The target is an AraC-type arabinose-binding/dimerisation domain-containing protein from Betaproteobacteria.

Target sequence, possibly a single domain: MSAVTFPEFKAAALARGYDEVIERSWQPLVALDTHTHPFSVEALVVQGEMWLTVDTQTRHLRPGDRFDLAHDVPHAERYGSEGATYWVARRNAAAAAS

Starting antibody Fv, numbered sequentially along each chain: VH: QVQLQQSRAELARPGASVKMSCKASGYTFTIFSMQWVKQRPGQALEWIGYINPKNGRTKNNQKFKDKATLTADKSSSTAYMQLSSLTSDDSAVYYCARGRPSMDYWGQGTTLTVSS VL: DIVLTQSPAILSVTPGDSVSLSCRASQSVQDILHWYQQRSHESPRLLITYAKYLDSGIPSRFSGNGSGTDFTLNINSVETEDFGMYFCQQGYLEPYTFGGGTKLEIK

Structure prediction before any mutation:
Amino acid sequence: MSAVTFPEFKAAALARGYDEVIERSWQPLVALDTHTHPFSVEALVVQGEMWLTVDTQTRHLRPGDRFDLAHDVPHAERYGSEGATYWVARRNAAAAAS
Amino acid sequence: QVQLQQSRAELARPGASVKMSCKASGYTFTIFSMQWVKQRPGQALEWIGYINPKNGRTKNNQKFKDKATLTADKSSSTAYMQLSSLTSDDSAVYYCARGRPSMDYWGQGTTLTVSS
Amino acid sequence: DIVLTQSPAILSVTPGDSVSLSCRASQSVQDILHWYQQRSHESPRLLITYAKYLDSGIPSRFSGNGSGTDFTLNINSVETEDFGMYFCQQGYLEPYTFGGGTKLEIK
Repeated sequence: MSAVTFPEFKAAALARGYDEVIERSWQPLVALDTHTHPFSVEALVVQGEMWLTVDTQTRHLRPGDRFDLAHDVPHAERYGSEGATYWVARRNAAAAAS
Repeated sequence: QVQLQQSRAELARPGASVKMSCKASGYTFTIFSMQWVKQRPGQALEWIGYINPKNGRTKNNQKFKDKATLTADKSSSTAYMQLSSLTSDDSAVYYCARGRPSMDYWGQGTTLTVSS
Repeated sequence: DIVLTQSPAILSVTPGDSVSLSCRASQSVQDILHWYQQRSHESPRLLITYAKYLDSGIPSRFSGNGSGTDFTLNINSVETEDFGMYFCQQGYLEPYTFGGGTKLEIK
């Protein structure tokens, strides 16, 4: 499996105009009911598994899978028995207005 | 324009129950969770729990599990909280607030006074 | 439950001063920490989400930083409308919890 490293993921995201890149981990079996955030995201799952629900559609995401969400899009998340880790790039919606 | 309009102030006796409401407008009610928060005068905010209005699922702070019951009526875009077995410790302002994991819009609060 | 400890409890300043308010968590909340302002006799108002992202319509004199357990809300050049209570809230683990608040008051 070709390995993208965190520094490579970060460099690529910053080059595409994202503001911040972090690693985020969630504990086993965490369920995050419908919520929003004011930034858009582009993410790569690197460990464990998760289920992302947008509108009525749920995607099962495993290591190597990517997802993105526009700012303020309602979504829900559920994490597997081993939790999950993803790398996420964020872009503030307010920056797009300038 | 998102608005959360809460029901009027309540006066109750110990041992009674009250049910307060939070009517939402300006957005699609079923998309966002509705949270409930307690604030006694001059004190910090306490999280009571939330309801997912789409499916009726709730999560309560264990501290309020037997005290507060959260419901929602999709047809009227209204969330409800019932407080039971009232004591003077339940005297507070109660807020509904939209969304999670933060709360981006708040109702004006409903004051509950429990007096013997 | 995750305890959020805010300091100082009271901060007395003159308009035009710049201030920092602290929120410390008993365990990591990553960056899932939010700030609210509550003026006298008003409902809380969301200021900042995820440690540093200003909510729509919040003046740029407000800013936030931090991750893990230590978080700061900064107000650059306090205005008279900024006096009131400030609360932090973690949304990382249920039950969600709030700090005890910092009162920003006029000196």

All structures and binding effects here are computed predictions, and experiments might show something different.

## Round 1: light-chain Asp31 and Tyr92

With histidine in place of light-chain Asp31 and valine in place of light-chain Tyr92, the predicted grip on the target loosens sharply. Asp31 forms salt bridges with the target's Arg24 and Arg90, and Tyr92 rests against its Trp26. The variant gives up both charge and aromatic surface and cannot be placed reliably, so either loss could be responsible.

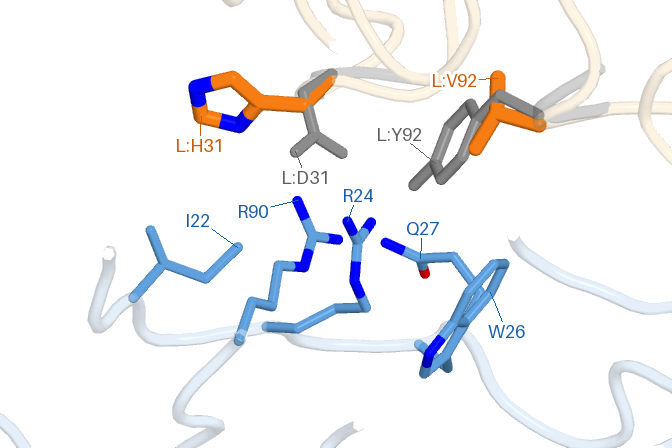
Light-chain Asp31 to histidine and Tyr92 to valine, overlaid on the earlier pose, with old side chains gray, new ones orange and target residues, including Arg24, Trp26 and Arg90, blue. Each close-up shows one of several predicted models, with close polar atoms joined by dashes; the description keeps to bonds found in a majority of the models.

## Round 2: light-chain Asp31 and Tyr53

Relative to the running best, glutamine in place of light-chain Asp31 and arginine in place of light-chain Tyr53 make the predicted interaction far weaker. Tyr53 hydrogen-bonds to the target's Glu20 and lies against its Phe39 and Asn92. No dependable pose emerges, but removing an acid and adding a base near the target's Arg90 is plausibly unfavorable.

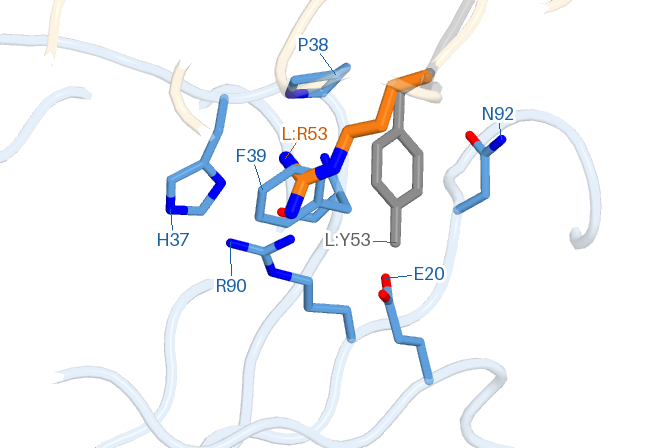
Light-chain Tyr53 to arginine, overlaid on the earlier pose, near target Glu20, Phe39 and Arg90.

## Round 3: heavy-chain Ser33 and light-chain Tyr53

With valine in place of heavy-chain Ser33 and glycine in place of light-chain Tyr53, the modelled hold is much looser than the running best's. Ser33 only grazes the target's Asp33 and Thr34, whereas glycine leaves no side chain to cover its Phe39. That looks the larger loss, though the pose is too uncertain to tell.

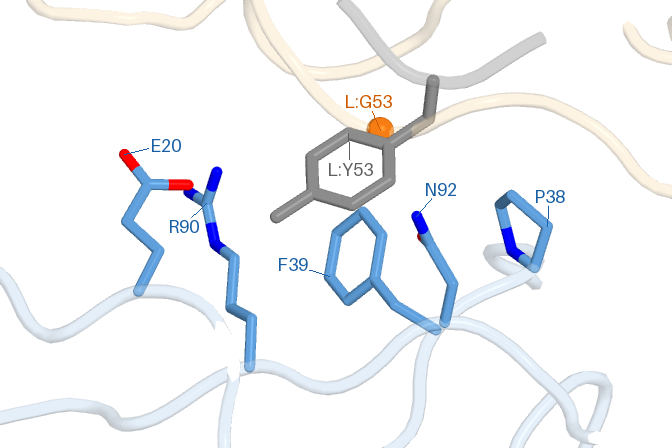
Light-chain Tyr53 to glycine, with target Glu20, Phe39 and Asn92.

## Round 4: heavy-chain Arg100 and light-chain Asp31

Introduce isoleucine in place of heavy-chain Arg100 and arginine in place of light-chain Asp31, and predicted binding declines steeply. Arg100 lies along the target's Asp33 and hydrogen-bonds to its backbone, which an isoleucine side chain cannot do. The charge reversal at light-chain 31 would also face the target's arginines. The complex has no clear arrangement.

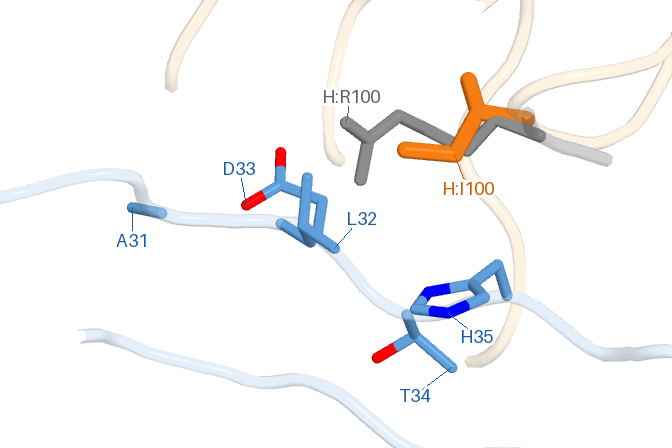
Heavy-chain Arg100 to isoleucine, beside target Ala31 through His35.

## Round 5: light-chain Thr49

With aspartate in place of light-chain Thr49, the predicted grip neither tightens nor loosens. This framework position goes from brushing the target's Pro38 to sitting against it. Proline offers a carboxylate no polar partner, which may explain why closer contact earns nothing. Threonine stays.

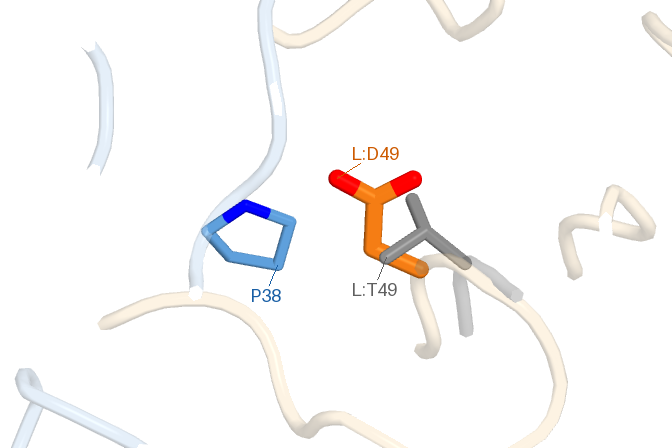
Light-chain Thr49 to aspartate, next to target Pro38.

## Round 6: heavy-chain Pro101 and light-chain Gln30

Glutamine in place of heavy-chain Pro101, with threonine in place of light-chain Gln30, makes the computed interaction far weaker than the running best's. Pro101 meets the target's His35, while Gln30 hydrogen-bonds to its Arg24 and the backbone of Ser25. The variant's position is unresolved; a more flexible CDR-H3 or threonine's shorter reach could each contribute.

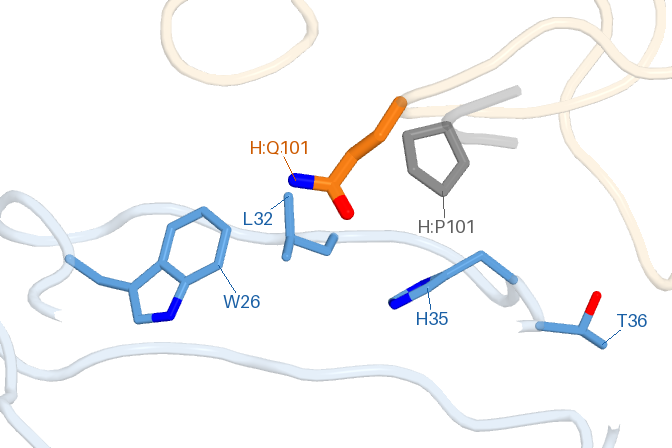
Heavy-chain Pro101 to glutamine, with target Trp26, Leu32, His35 and Thr36.

## Round 7: heavy-chain Asn52 and light-chain Lys52

Judged against the running best, tyrosine in place of heavy-chain Asn52 and phenylalanine in place of light-chain Lys52 give a looser predicted hold. Asn52 hydrogen-bonds to the target's Asp33, and Lys52 forms a salt bridge with its Glu20. Bulky rings are probably poor substitutes beside these acids, though there is no trustworthy pose to check.

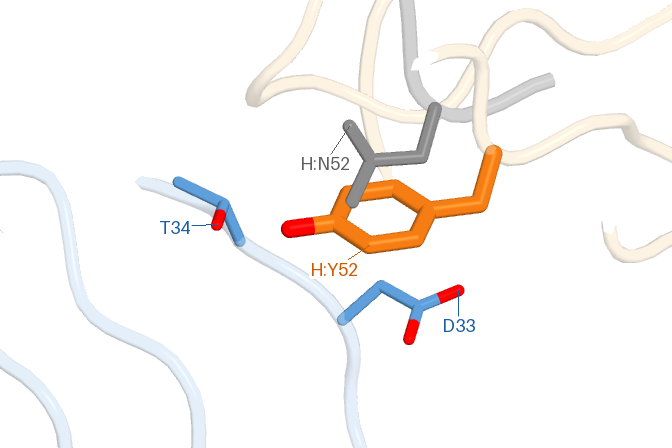
Heavy-chain Asn52 to tyrosine, beside target Asp33 and Thr34.

## Round 8: light-chain Tyr50

Put phenylalanine in place of light-chain Tyr50 and you get no real shift in predicted binding. The ring still lies against the target's His37 and Phe39, so the hydroxyl appears dispensable. Elsewhere, the backbone of heavy-chain Ile31 gains a hydrogen bond to the target's Thr34. The running best keeps its tyrosine.

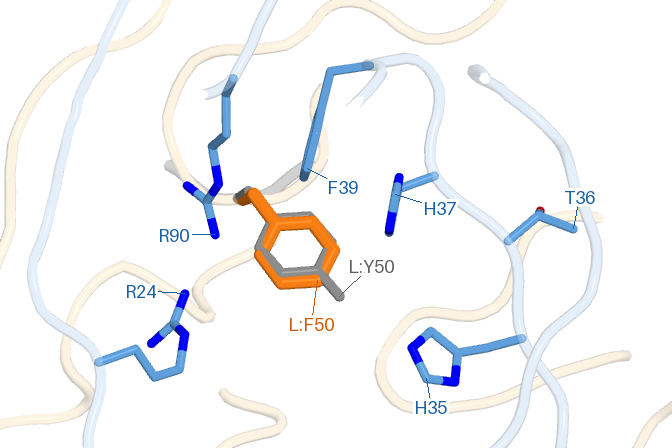
Light-chain Tyr50 to phenylalanine, among target residues including His37 and Phe39.

## Round 9: heavy-chain Ile31 and light-chain Tyr53

With serine in place of heavy-chain Ile31 and aspartate in place of light-chain Tyr53, the modelled grip loosens greatly. Ile31 contacts the target's Pro74 and Tyr53 its Phe39, so both mutations take away nonpolar surface. Aspartate might also repel the target's Glu20, but the variant has no convincing placement.

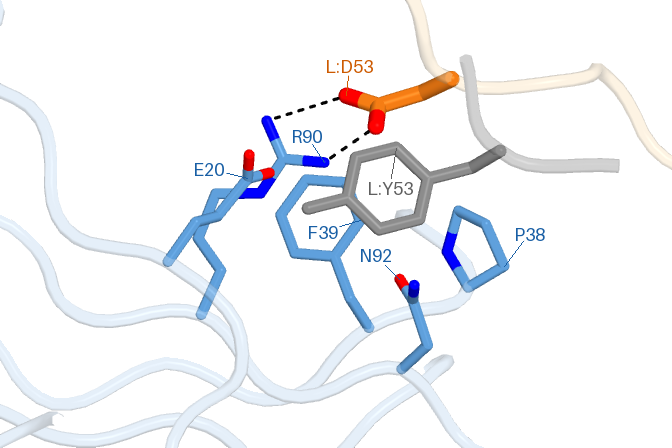
Light-chain Tyr53 to aspartate, near target Glu20, Phe39 and Arg90.

## Round 10: Tyr50 in both chains

Relative to the running best, tryptophan in place of heavy-chain Tyr50 and valine in place of light-chain Tyr50 make the predicted interaction much weaker. The heavy-chain tyrosine only skims the target's Asp33, while the light-chain ring meets its His37 and Phe39. With the pose in doubt, I cannot separate crowding by tryptophan from loss of that ring.

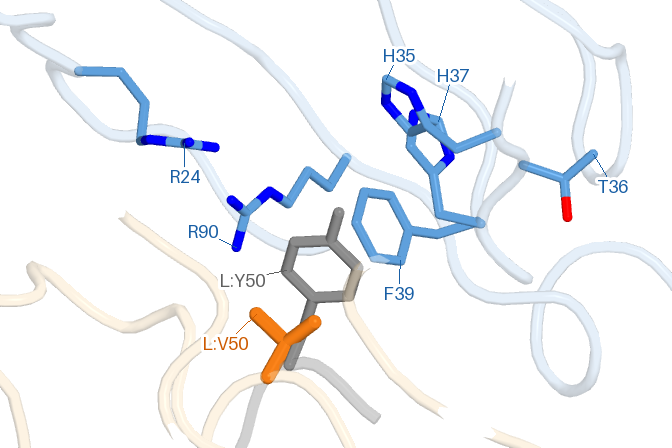
Light-chain Tyr50 to valine, with target His37, Phe39 and their neighbors.

## Round 11: heavy-chain Ile31 and light-chain Tyr53

With valine in place of heavy-chain Ile31 and leucine in place of light-chain Tyr53, the predicted hold is neither firmer nor looser. Valine keeps the contact with the target's Pro74. Leucine still covers its Phe39 but gives up Glu20 and Asn92, while heavy-chain Arg100 gains contacts with the target's Thr34 and His35. Nonpolar contact may therefore be enough at light-chain 53. Neither mutation is kept.

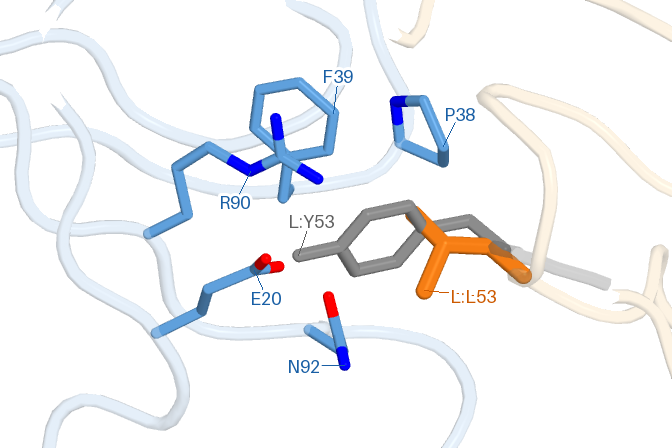
Light-chain Tyr53 to leucine, with target Glu20, Phe39 and Asn92.

## Round 12: heavy-chain Ile31 and light-chain Gln30

Introduce phenylalanine in place of heavy-chain Ile31 and leucine in place of light-chain Gln30, and computed binding hardly shifts. Phenylalanine still meets the target's Pro74, and leucine trades glutamine's hydrogen bonds for contact with the target's Arg24. Light-chain Ile32 loses the target's Trp26, while heavy-chain Arg100 gains its Thr34 and His35. These changes may cancel, and the starting design remains the running best.

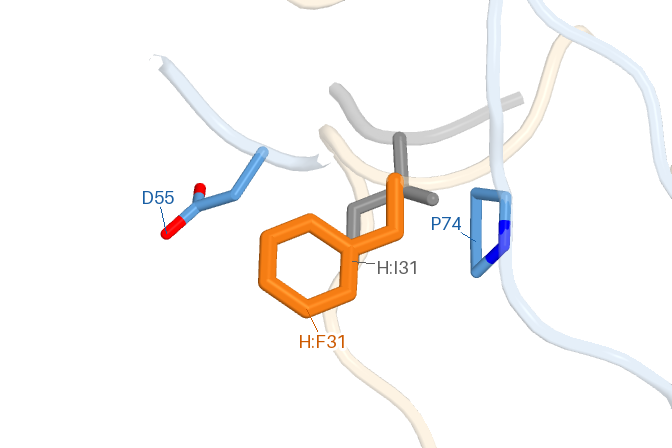
Heavy-chain Ile31 to phenylalanine, near target Asp55 and Pro74.

## Round 13: heavy-chain Phe32

With tryptophan in place of heavy-chain Phe32, the predicted grip tightens. The larger CDR-H1 ring keeps the target's Thr36 but loses its Pro74. Heavy-chain Ser33 and Arg100 gain hydrogen bonds to the backbone of the target's Thr34, and heavy-chain Tyr50 closes on its Asp33 as heavy-chain Asn52 eases away. Tryptophan seems to seat the heavy chain better along this target loop, and the variant becomes the running best.

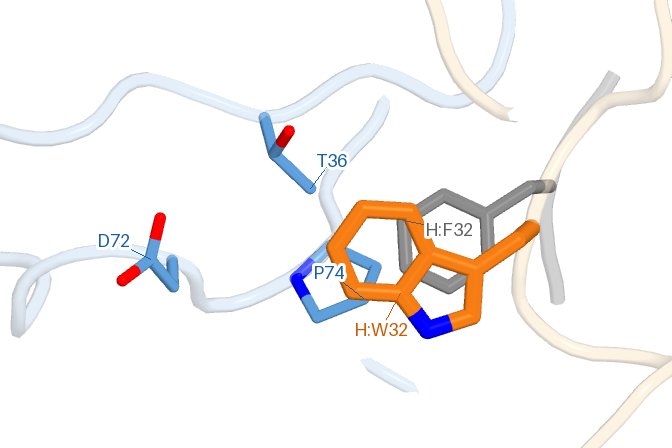
Heavy-chain Phe32 to tryptophan, with target Thr36, Asp72 and Pro74.

## Round 14: heavy-chain Asn52 and light-chain Asp31

Arginine in place of heavy-chain Asn52, with tyrosine in place of light-chain Asp31, makes the predicted interaction far weaker than the running best's. Asparagine's hydrogen bond to the target's Asp33 is at stake, as are the salt bridges to its Arg24 and Arg90, and no reliable pose remains. Every replacement of light-chain Asp31 has fared badly, though always alongside another mutation.

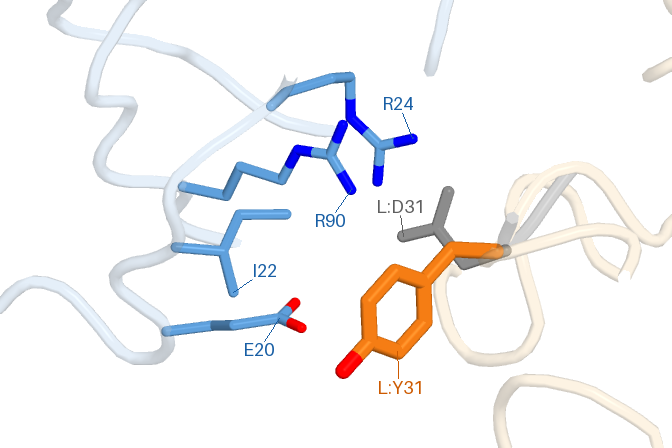
Light-chain Asp31 to tyrosine, with target Glu20, Ile22, Arg24 and Arg90.

## Round 15: heavy-chain Ile31 and Arg100

Judged against the running best, proline in place of heavy-chain Ile31 and histidine in place of heavy-chain Arg100 give a firmer predicted hold. Position 31 exchanges contact with the target's Pro74 for a backbone hydrogen bond to its Thr34. Histidine drops arginine's bonds to the target's Thr34 and Thr36, keeps the one to the Asp33 backbone, reaches Leu32 and bonds through its own backbone to His35.

Heavy-chain Trp32 now spreads over the target's Thr34 and His35, and heavy-chain Ser33 switches its hydrogen bond to the target's Asp33. A closer fit to the loop is the likely explanation, though neither mutation can claim it alone. Both carry forward.

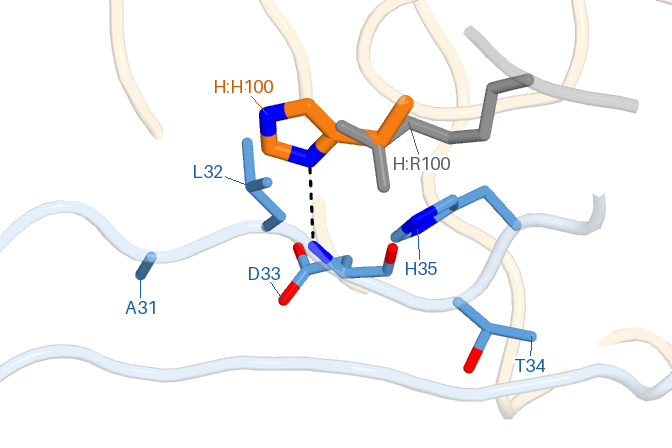
Heavy-chain Arg100 to histidine, beside target Ala31 through His35.

## Round 16: heavy-chain Trp32 and His100

Put leucine in place of heavy-chain Trp32 and asparagine in place of heavy-chain His100, and predicted binding stays about level. Leucine retains only the target's Pro74, giving up Thr34 through Thr36. Asparagine leaves the target's Leu32 and Asp33 but takes up that vacated stretch, hydrogen-bonding to the Thr34 and Thr36 backbone, which may compensate. Tryptophan and histidine stay.

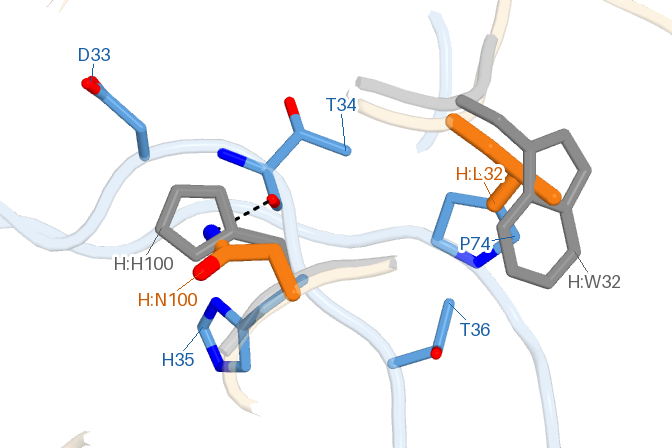
Heavy-chain His100 to asparagine and Trp32 to leucine, with the old binder overlaid on the new pose, near target Asp33 through Thr36 and Pro74.

## Round 17: light-chain Tyr53 and Tyr92

With proline in place of light-chain Tyr53 and methionine in place of light-chain Tyr92, the modelled grip tightens. Proline keeps the target's Phe39 and Arg90 but loses Glu20 and Asn92. Methionine gives up the hydrogen bond tyrosine now makes to the target's Gln27 and only grazes Trp26.

These local contacts do not explain the gain. It may come from resettling: light-chain Asp31 reaches the target's Ile22 and escapes the like charge of its Glu20, while heavy-chain Pro101 meets the target's Leu32. Both mutations join the running best.

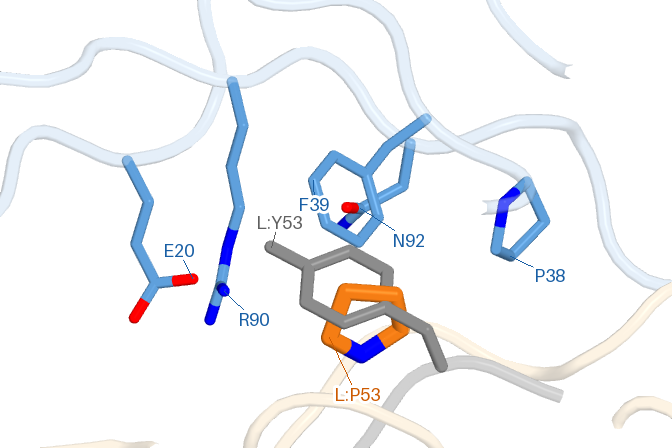
Light-chain Tyr53 to proline, with target Glu20, Phe39, Arg90 and Asn92.

## Round 18: light-chain Gly91

Relative to the running best, glutamate in place of light-chain Gly91 makes the predicted interaction far weaker. Either residue makes only glancing contact with the target's Trp26, but heavy-chain His100 loses its contacts with the target's Asp33 and its hydrogen bond to His35. A large charged side chain in CDR-L3 may disturb the neighboring CDR-H3. Glycine stays.

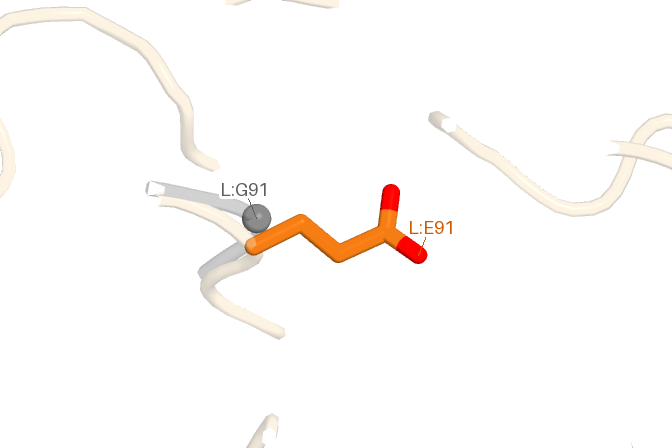
Close-up of light-chain Gly91 to glutamate, with no target residue near enough to be drawn.

## The best design and what the target wants

The best design comes from round 17 and carries heavy-chain Pro31, Trp32 and His100 with light-chain Pro53 and Met92. It is predicted to bind far better than the start, with a confidently modelled interface.

Final sequence: VH: QVQLQQSRAELARPGASVKMSCKASGYTFTPWSMQWVKQRPGQALEWIGYINPKNGRTKNNQKFKDKATLTADKSSSTAYMQLSSLTSDDSAVYYCARGHPSMDYWGQGTTLTVSS VL: DIVLTQSPAILSVTPGDSVSLSCRASQSVQDILHWYQQRSHESPRLLITYAKPLDSGIPSRFSGNGSGTDFTLNINSVETEDFGMYFCQQGMLEPYTFGGGTKLEIK

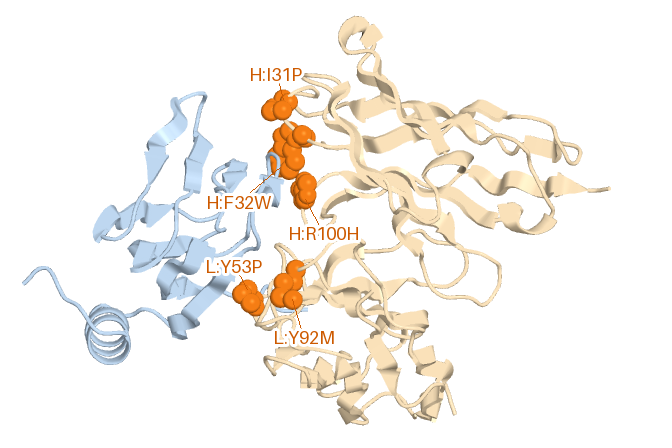
The whole final complex, with the target pale blue, the binder pale orange and side chains that differ from the start as orange spheres.

The predictions favor a heavy chain fitted closely to the target's Leu32 through Thr36. Heavy-chain Trp32 is the only improvement isolated by a single mutation, with Pro31 and Pro101 adding compact contacts nearby. Heavy-chain 100 appears to need a side chain that can hydrogen-bond to the target's backbone, and heavy-chain Ser33, Asn52 and Arg57 supply polar partners for the target's Asp33.

On the light chain, they favor complementary charge: Asp31 against the target's Arg24 and Arg90, and Lys52 against its Glu20. The target's Phe39 is best served by an aromatic ring at light-chain 50 and nonpolar surface at light-chain 53, where proline, leucine and tyrosine all fit.

The clearest thing to avoid is glutamate at light-chain 91. On the less certain evidence of paired mutations, the predictions also disfavor losing the acid at light-chain 31, glycine or a charge at light-chain 53, and bulky replacements for heavy-chain Asn52.